The target was a response regulatory domain-containing protein from Paenibacillus, possibly a single domain of it. Its site lay along a helix near the N-terminus and an adjacent loop, where exposed aromatic and aliphatic side chains were bordered by charged ones. All structures and outcomes below were predicted by a model, and none was verified experimentally.

Target sequence: MKAILIDDELLALSYLEFQLLKMDHSILEIISKLTNPYDAIELVKHTKVDIAFIDIELPEINGIELAERLLEYNPDLKVVFITANQEYAVESFDLNAIDYIVKPIRFERLSKTMHRISEVIPSM

Starting design, a 64-residue minibinder: SISEELKAKAEAFAAENPKLANAMRKYYVSVGLGPEGKSPEELKDIKEFFAEALLFMMAKLKAQ

A model of the two together, with the target as the first chain:
């Protein structure tokens, strides 16, 4: 399953990547870590991406809007939102996101997200 | 749990890259992996987790 990680903070991307790889190396292939939401849009236009981990609080556009734009190019894209602000949960429901994680991301909470991902992926 | 050799490598990397290591520590504190409110066992787990994160960062930088 090809994954992208989007967060404007490099240490947030590194932290998330480290946790995801520590849990399970066989389910996810992290193909890109992106700090600029427009780079994510360009990537999805030209590359098949199965899942995106999106920080909602991004510069210029929020992660909900980013997800909407990515879904225009890839309607099958699975989305996990990560945010400091739980008030976005209603909007994430409208996008049928797999999960909505409120920061701080705990390893055990992210483990539950990975279990949900494993349940919605068609078996290879 | 990581070996004493790997712990020493993580410590050496942090000493050689103090600005990065300090920024990583501050970020990990901000996501709830700081010392406040932790048992001695939790603190041990946090220290090992951070050492592994340093080794992960070291490997990513060397792969360039």
């Amino acid at each position: 399953m090809k994954a992208i990680l989007i967060d404007d903070e490099l240490l947030a991307l590194s932290y998330l990547e480290f946790q995801l790889l520590k849990m399970d190396h066989s389910i996810l292939e992290i193909i890109s870590k992106l700090t600029n939401p427009y780079d994510a849009i360009e990537l999805v236009k030209h590359t098949k991406v199965d899942i995106a981990f999106i920080d909602i609080e991004l510069p210029e556009i929020n992660g909900i809007e980013l997800a909407e734009r990515l879904l225009e190019y890839n309607p099958d894209l699975k989305v996990v939102f990560i945010t400091a602000n739980q008030e976005y949960a209603v909007e994430s429901f409208d996008l049928n996101a797999i999960d909505y994680i409120v920061k701080p991301i705990r390893f055990e909470r992210l483990s539950k997200t990975m279990h949900r991902i494993s349940e919605v992926i068609p078996s290879m | 749990s990581i070996s004493e050799e790997l712990k020493a490598k993580a410590e050496a990397f942090a000493a050689e890259n103090p600005k990065l290591a300090n920024a990583m520590r501050k970020y990990y504190v901000s996501v709830g992996l700081g010392p406040e409110g932790k048992s001695p066992e939790e603190l041990k787990d946090i220290k090992e987790f951070f050492a592994e994160a340093l080794l992960f960062m070291m490997a990513k930088l060397k792969a360039q």

The binder's second helix and following loop faced target Leu11, Ala12, Tyr15 and Pro104, while its third helix faced target Glu17, Phe18, Leu21 and Lys22. Each trial changed the binder and was compared with the baseline, the best design up to that point.

Trial 1 put glutamate in place of Ala23 and leucine in place of Met57, which had grazed target Leu11 and Ser14, respectively. By the model, the variant was less likely to bind. It had no reliable placement on the target, and the faint original contacts did not explain why.

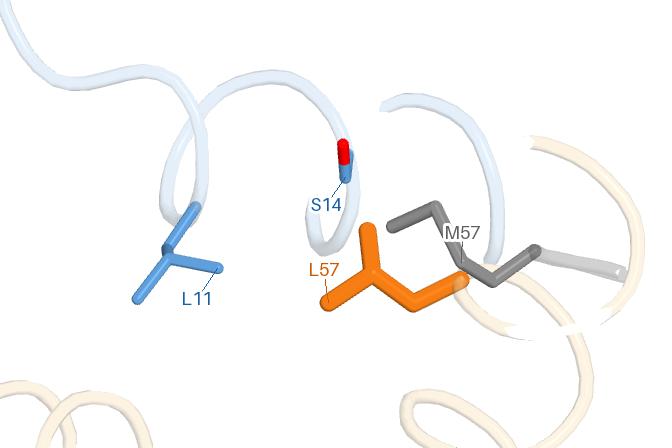
Leucine in place of Met57 near target Leu11 and Ser14, with the old side chain gray, the new one orange and target residues blue. Here and below, any dashes link polar atoms that lie close in one sampled model; some don't hold up in repeat predictions, and the text doesn't count them.

Trial 2 introduced glutamine in place of Phe56 and phenylalanine in place of Met57. Phe56 had rested against target Glu17, Phe18 and Leu21, while Met57 only brushed Ser14. Binding became less likely in the model, which found no convincing arrangement. Polar glutamine may have covered that largely hydrophobic patch poorly, although the changes were not separated.

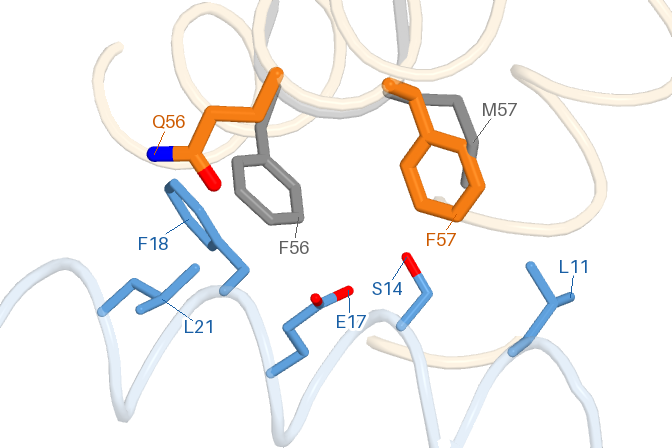
Glutamine in place of Phe56 and phenylalanine in place of Met57, overlaid on the earlier pose near target Ser14, Glu17, Phe18 and Leu21.

Trial 3 combined arginine in place of Gly32, a loop residue without steady target contact, with aspartate in place of Glu52, which lay against target Phe18 and formed a salt bridge with Lys22. The model judged this design less likely to bind and could not position it with confidence. The shorter acid may have fallen short of the lysine, or the loop may have needed glycine's flexibility.

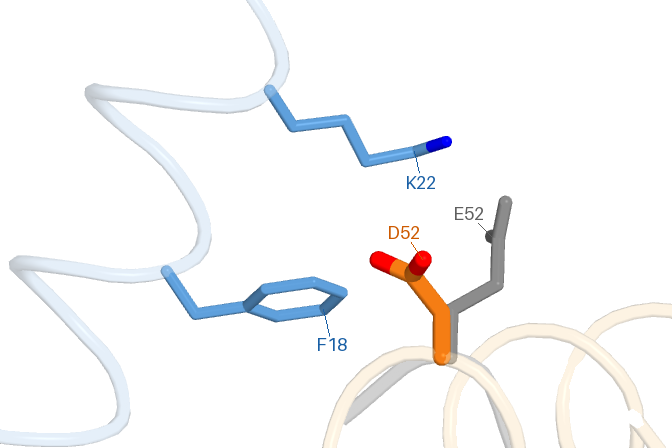
Aspartate in place of Glu52, overlaid on the earlier pose beside target Phe18 and Lys22.

In trial 4, tryptophan took the place of Met24, which skimmed target Leu11, and isoleucine that of Ala53, which met Phe18. The predicted likelihood of binding fell, and the complex was left uncertain. A bulky ring at 24 or a β-branched residue at 53 could have disturbed how the helices packed.

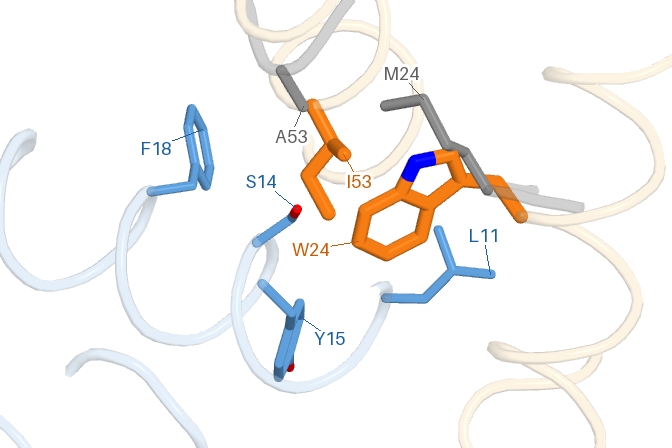
Isoleucine in place of Ala53 and tryptophan in place of Met24, with target Leu11, Ser14, Tyr15 and Phe18.

Trial 5 tested methionine in place of Tyr27 and phenylalanine in place of the binder's Leu33. Both had touched target Tyr15, and Tyr27 also covered Leu11 and Ala12. This pair was less likely to bind, by the model, and gave no dependable pose. Losing the tyrosine's broad face was one plausible cause, and crowding at the loop another.

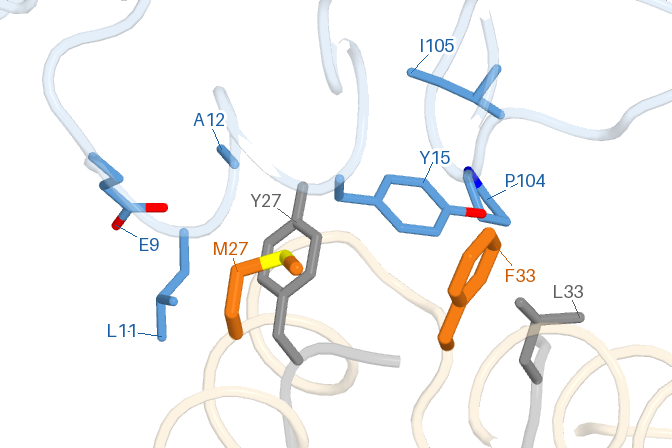
Methionine in place of Tyr27 and phenylalanine in place of Leu33, near target Leu11, Ala12, Tyr15 and Pro104.

Trial 6 used glutamate in place of Ala23, at the margin of target Leu11, and tryptophan in place of Ala53, which contacted Phe18. The model rated the design far more likely to bind, and it became the baseline. Glu23 stayed peripheral, whereas Trp53 spread across target Leu11, Ser14, Tyr15 and Phe18 and hydrogen-bonded to Ser14. The indole, a large flat surface with its own hydrogen-bond donor, probably filled space that alanine had left open, though it was not tested alone.

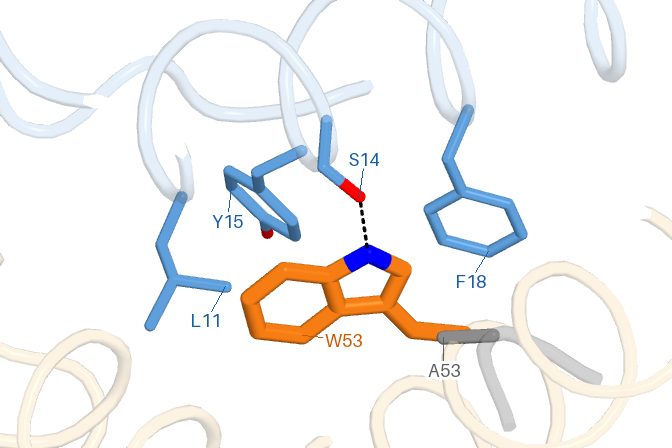
Tryptophan in place of Ala53, with target Leu11, Ser14, Tyr15 and Phe18.

Trial 7 placed glutamine in place of Glu23, still just within reach of target Leu11, and isoleucine in place of Val31, which by then leaned on Pro104. Binding was predicted to be more likely, and both changes were carried forward. Gln23 remained marginal, Ile31 settled against target Tyr15, and Trp53 lost its contact with Leu11. Isoleucine's extra carbon may have improved the fit against the tyrosine ring.

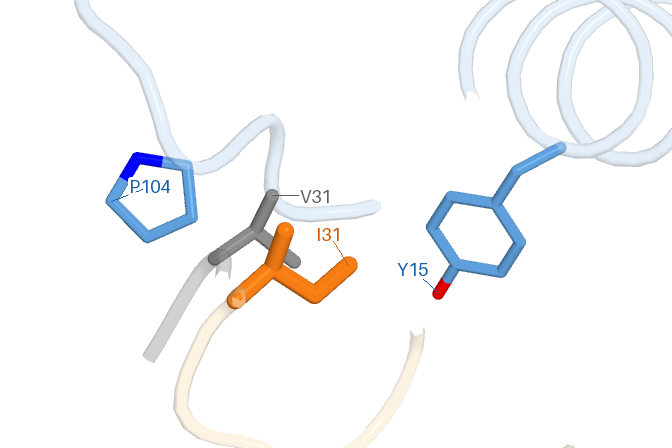
Isoleucine in place of Val31, with target Tyr15 and Pro104.

Trial 8 paired phenylalanine in place of Tyr28, a neighbor of target Tyr15, with alanine in place of Leu61, which had no lasting target contact. By the model, binding was less likely. Phe28 still met Tyr15 and Ala61 stayed clear of the target, so the contacts offered no explanation.

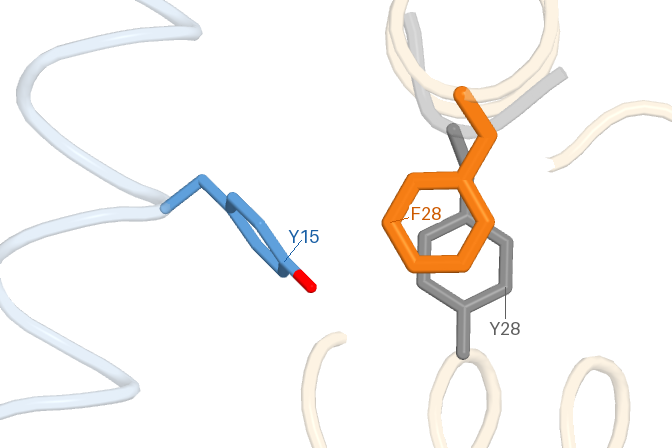
Phenylalanine in place of Tyr28, beside target Tyr15.

Trial 9 brought tryptophan in place of Ile31 and methionine in place of Phe49. Ile31 had touched target Tyr15, and Phe49 now spanned Tyr15, Phe18, Gln19, Lys22 and Phe107. The variant emerged far less likely to bind in the model. Trp31 kept Tyr15 and extended to target Lys103, Pro104 and Ile105, while Met49 retained only Tyr15 and Phe18. The added contacts at 31 may have reflected crowding, but the share of each change was unresolved.

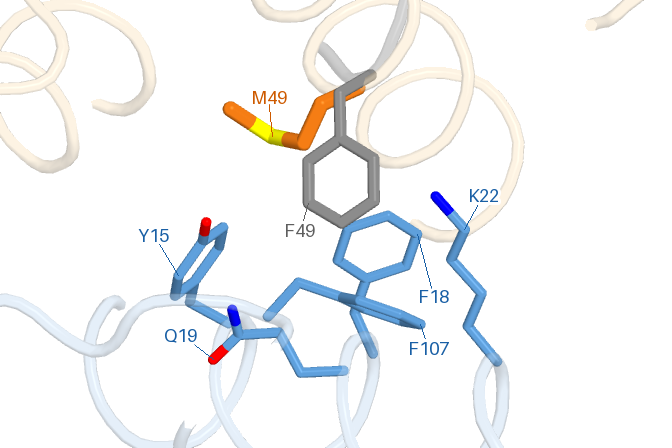
Methionine in place of Phe49, with target Tyr15, Phe18, Gln19, Lys22 and Phe107.

In trial 10, glutamate stood in place of Gln23, which grazed target Leu11, and alanine in place of Leu61, which lay outside the interface. The modelled likelihood of binding was essentially unchanged, and the baseline was kept. Neither position altered its contacts. Unless the effects cancelled, both changes mattered little, which pointed to Ile31 for the gain in trial 7 and Phe28 for the loss in trial 8.

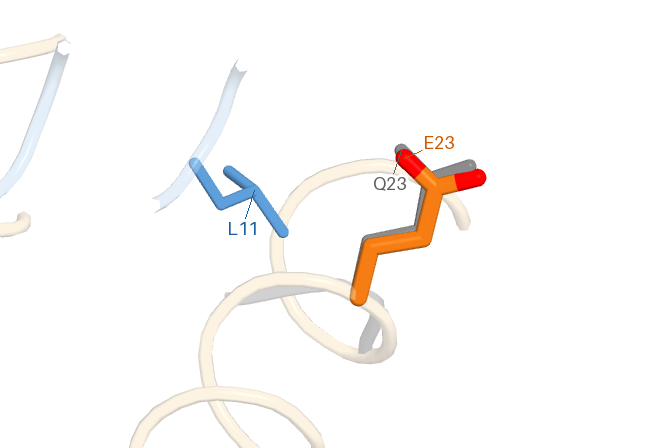
Glutamate in place of Gln23, near target Leu11.

Trial 11 tried phenylalanine in place of the binder's Leu33, then lightly touching target Tyr15 and Arg106, and arginine in place of Phe56, which covered Glu17, Phe18 and Leu21. The model found binding far less likely and settled on no trustworthy pose. As with glutamine earlier, a polar side chain at 56 probably suited the hydrophobic patch poorly, despite the nearby acid. Phe33, however, had also appeared in an earlier loss.

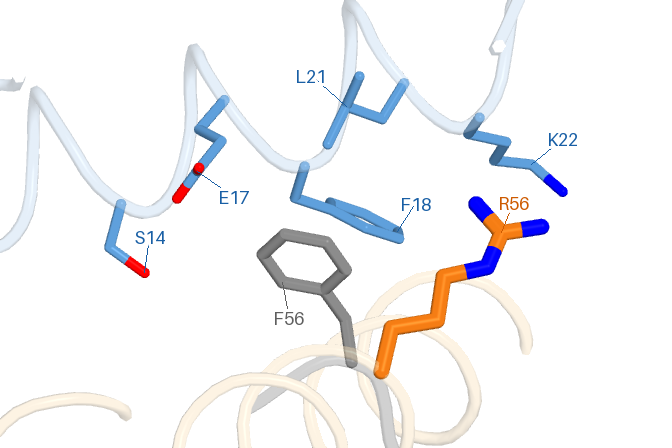
Arginine in place of Phe56, overlaid on the earlier pose near target Glu17, Phe18, Leu21 and Lys22.

Trial 12 restored valine in place of Ile31, which contacted target Tyr15, and alanine in place of Trp53, which lay over Ser14, Tyr15 and Phe18 and hydrogen-bonded to the serine. Predicted binding became far less likely, with no well-defined complex. Since the variant differed from the start only at position 23, the result supported assigning the earlier gains to Trp53 and Ile31 together.

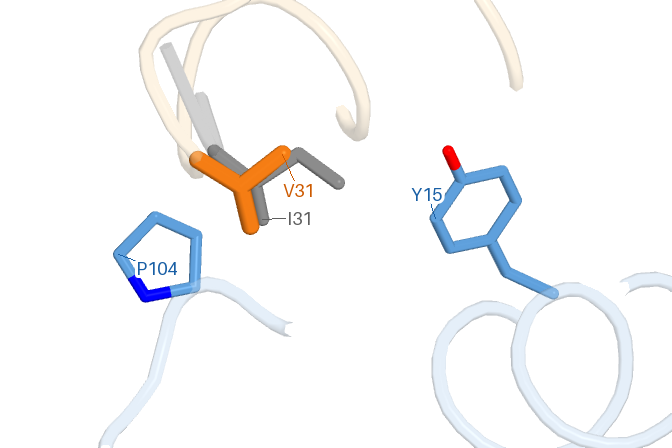
Valine in place of Ile31, overlaid on the earlier pose beside target Tyr15 and Pro104.

Trial 13 involved isoleucine in place of the binder's Leu33, which brushed target Tyr15 and Arg106, and arginine in place of Glu52, the partner of Phe18 and Lys22. This design was far less likely to bind, by the model, and its placement was unreliable. Reversing the charge would have set a cation against the lysine, a plausible cause, though the loop change could have contributed.

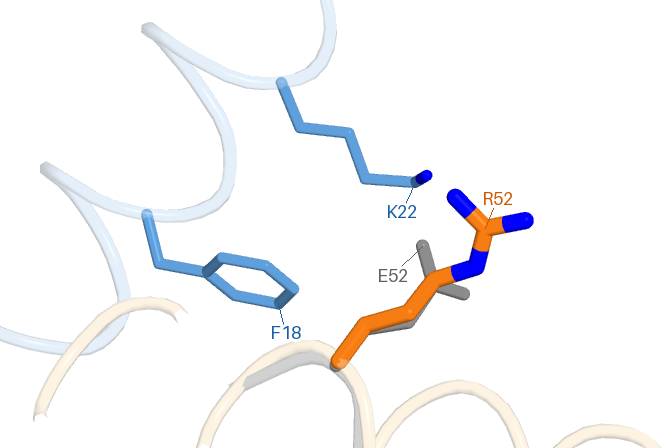
Arginine in place of Glu52, overlaid on the earlier pose beside target Phe18 and Lys22.

Trial 14 put phenylalanine in place of Tyr28, next to target Tyr15, and aspartate in place of Phe49, which reached Tyr15, Phe18, Gln19, Lys22 and Phe107. The model scored it as more likely to bind, making it the new baseline. Phe28 kept its contact, and Asp49 touched only Tyr15 but hydrogen-bonded to it. Elsewhere, the binder's Leu33 met target Pro104 and Trp53 regained Leu11. Given Phe28's showing in trial 8, aspartate was the likelier source, perhaps because accepting a bond from the tyrosine hydroxyl outweighed the lost packing.

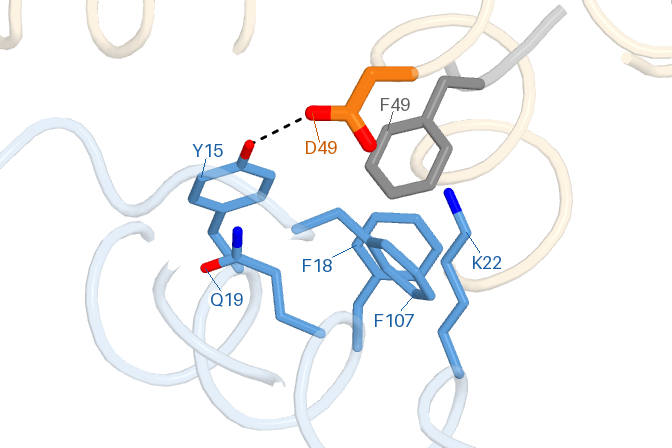
Aspartate in place of Phe49, with target Tyr15, Phe18, Gln19, Lys22 and Phe107.

Trial 15 combined tyrosine in place of Phe28, against target Tyr15, with phenylalanine in place of Trp53, which covered Leu11, Ser14, Tyr15 and Phe18. The chance of binding dropped in the model. Tyr28 kept its contact, but Phe53 lost Leu11 and the hydrogen bond to Ser14. Asp49 no longer packed against Tyr15, and new hydrogen bonds joined it to target Gln19 and Lys60 to target Ser14. These apparently did not compensate for a smaller ring lacking a donor.

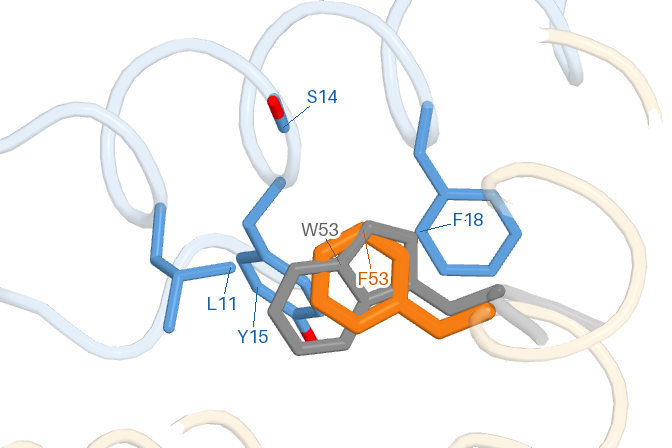
Phenylalanine in place of Trp53, with target Leu11, Ser14, Tyr15 and Phe18.

Trial 16 introduced arginine in place of Gln23, on the fringe of target Leu11, and glycine in place of Ile31, which now contacted both Tyr15 and Pro104. By the model, the result was far less likely to bind. Arg23 remained peripheral and Gly31 only skimmed Pro104. Met57 moved against target Ser14, but Asp49 lost its packing with Tyr15 and Glu52 its salt bridge to Lys22. Glycine probably left a gap and loosened the helix.

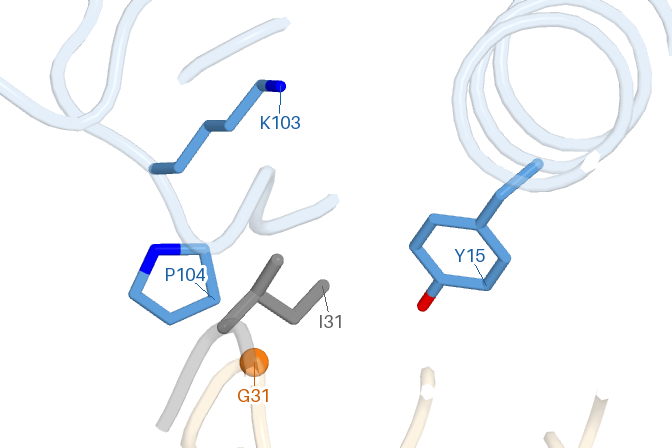
Glycine in place of Ile31, with target Tyr15, Lys103 and Pro104.

Trial 17 tested glycine in place of Met57, which grazed target Ser14, and asparagine in place of Lys60, which formed a salt bridge with Glu17 while lying near the like charge of target Lys33. Binding was far less likely according to the model. Neither new residue held a steady target contact. The lost salt bridge, a helix destabilized by glycine, or both may have outweighed any relief from repulsion.

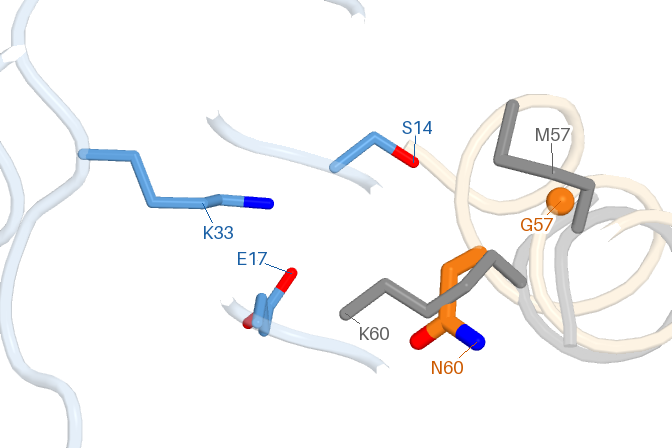
Asparagine in place of Lys60 and glycine in place of Met57, with target Ser14, Glu17 and Lys33.

Trial 18 used isoleucine in place of Phe28 and leucine in place of Asp49, both of which touched target Tyr15, the aspartate also through a hydrogen bond. The model considered the variant less likely to bind. Ile28 still reached Tyr15, whereas Leu49 lay against Phe18 and could not form the bond. This fitted a preference for an acceptor at 49, although the loss of the ring at 28 may also have counted.

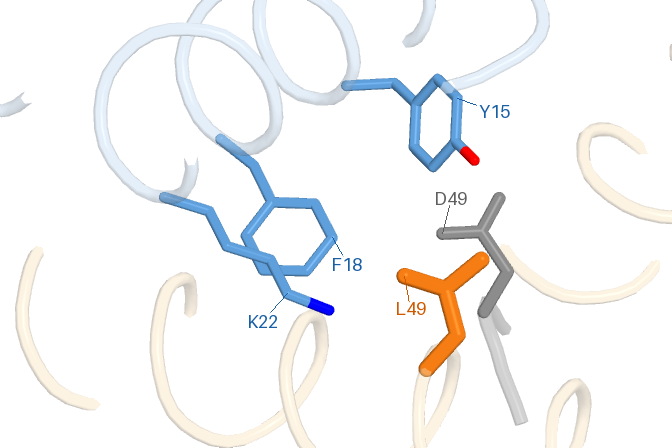
Leucine in place of Asp49, with target Tyr15, Phe18 and Lys22.

The best design overall came from trial 14 and differed from the start by Gln23, Phe28, Ile31, Asp49 and Trp53. By the model, it was far more likely to bind than the starting design, and its interface was predicted with confidence.

Final design: SISEELKAKAEAFAAENPKLANQMRKYFVSIGLGPEGKSPEELKDIKEDFAEWLLFMMAKLKAQ

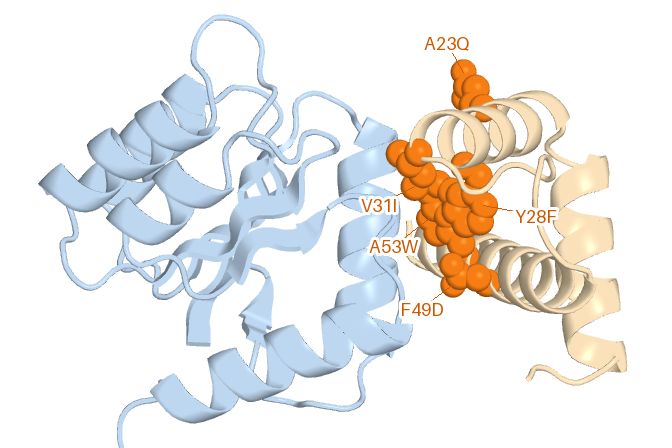
The whole final complex, with the target pale blue, the binder pale orange and side chains differing from the start as orange spheres.

The predictions favored a binder that enclosed target Tyr15 and Phe18. The best-supported feature was tryptophan at binder position 53, covering both rings and Leu11 while hydrogen-bonding to Ser14. Around target Tyr15, they favored aromatic residues at 27 and 28, a medium-sized aliphatic side chain at 31 and a short hydrogen-bond acceptor at 49, with the binder's Leu33 against target Pro104. Along the third helix, the preferred arrangement kept Phe56 over target Phe18 and Leu21, flanked by salt bridges from Glu52 to target Lys22 and from Lys60 to target Glu17. Positions 23 and 61 appeared comparatively tolerant.

Because changes came in pairs, each preference remained an inference. The predictions argued against smaller residues at 53, glycine or tryptophan at 31, polar residues at 56, shortening or reversing the acid at 52, and removing Lys60 while putting glycine into its helix. Well-matched contacts appeared to matter more on this target than simply touching more of it.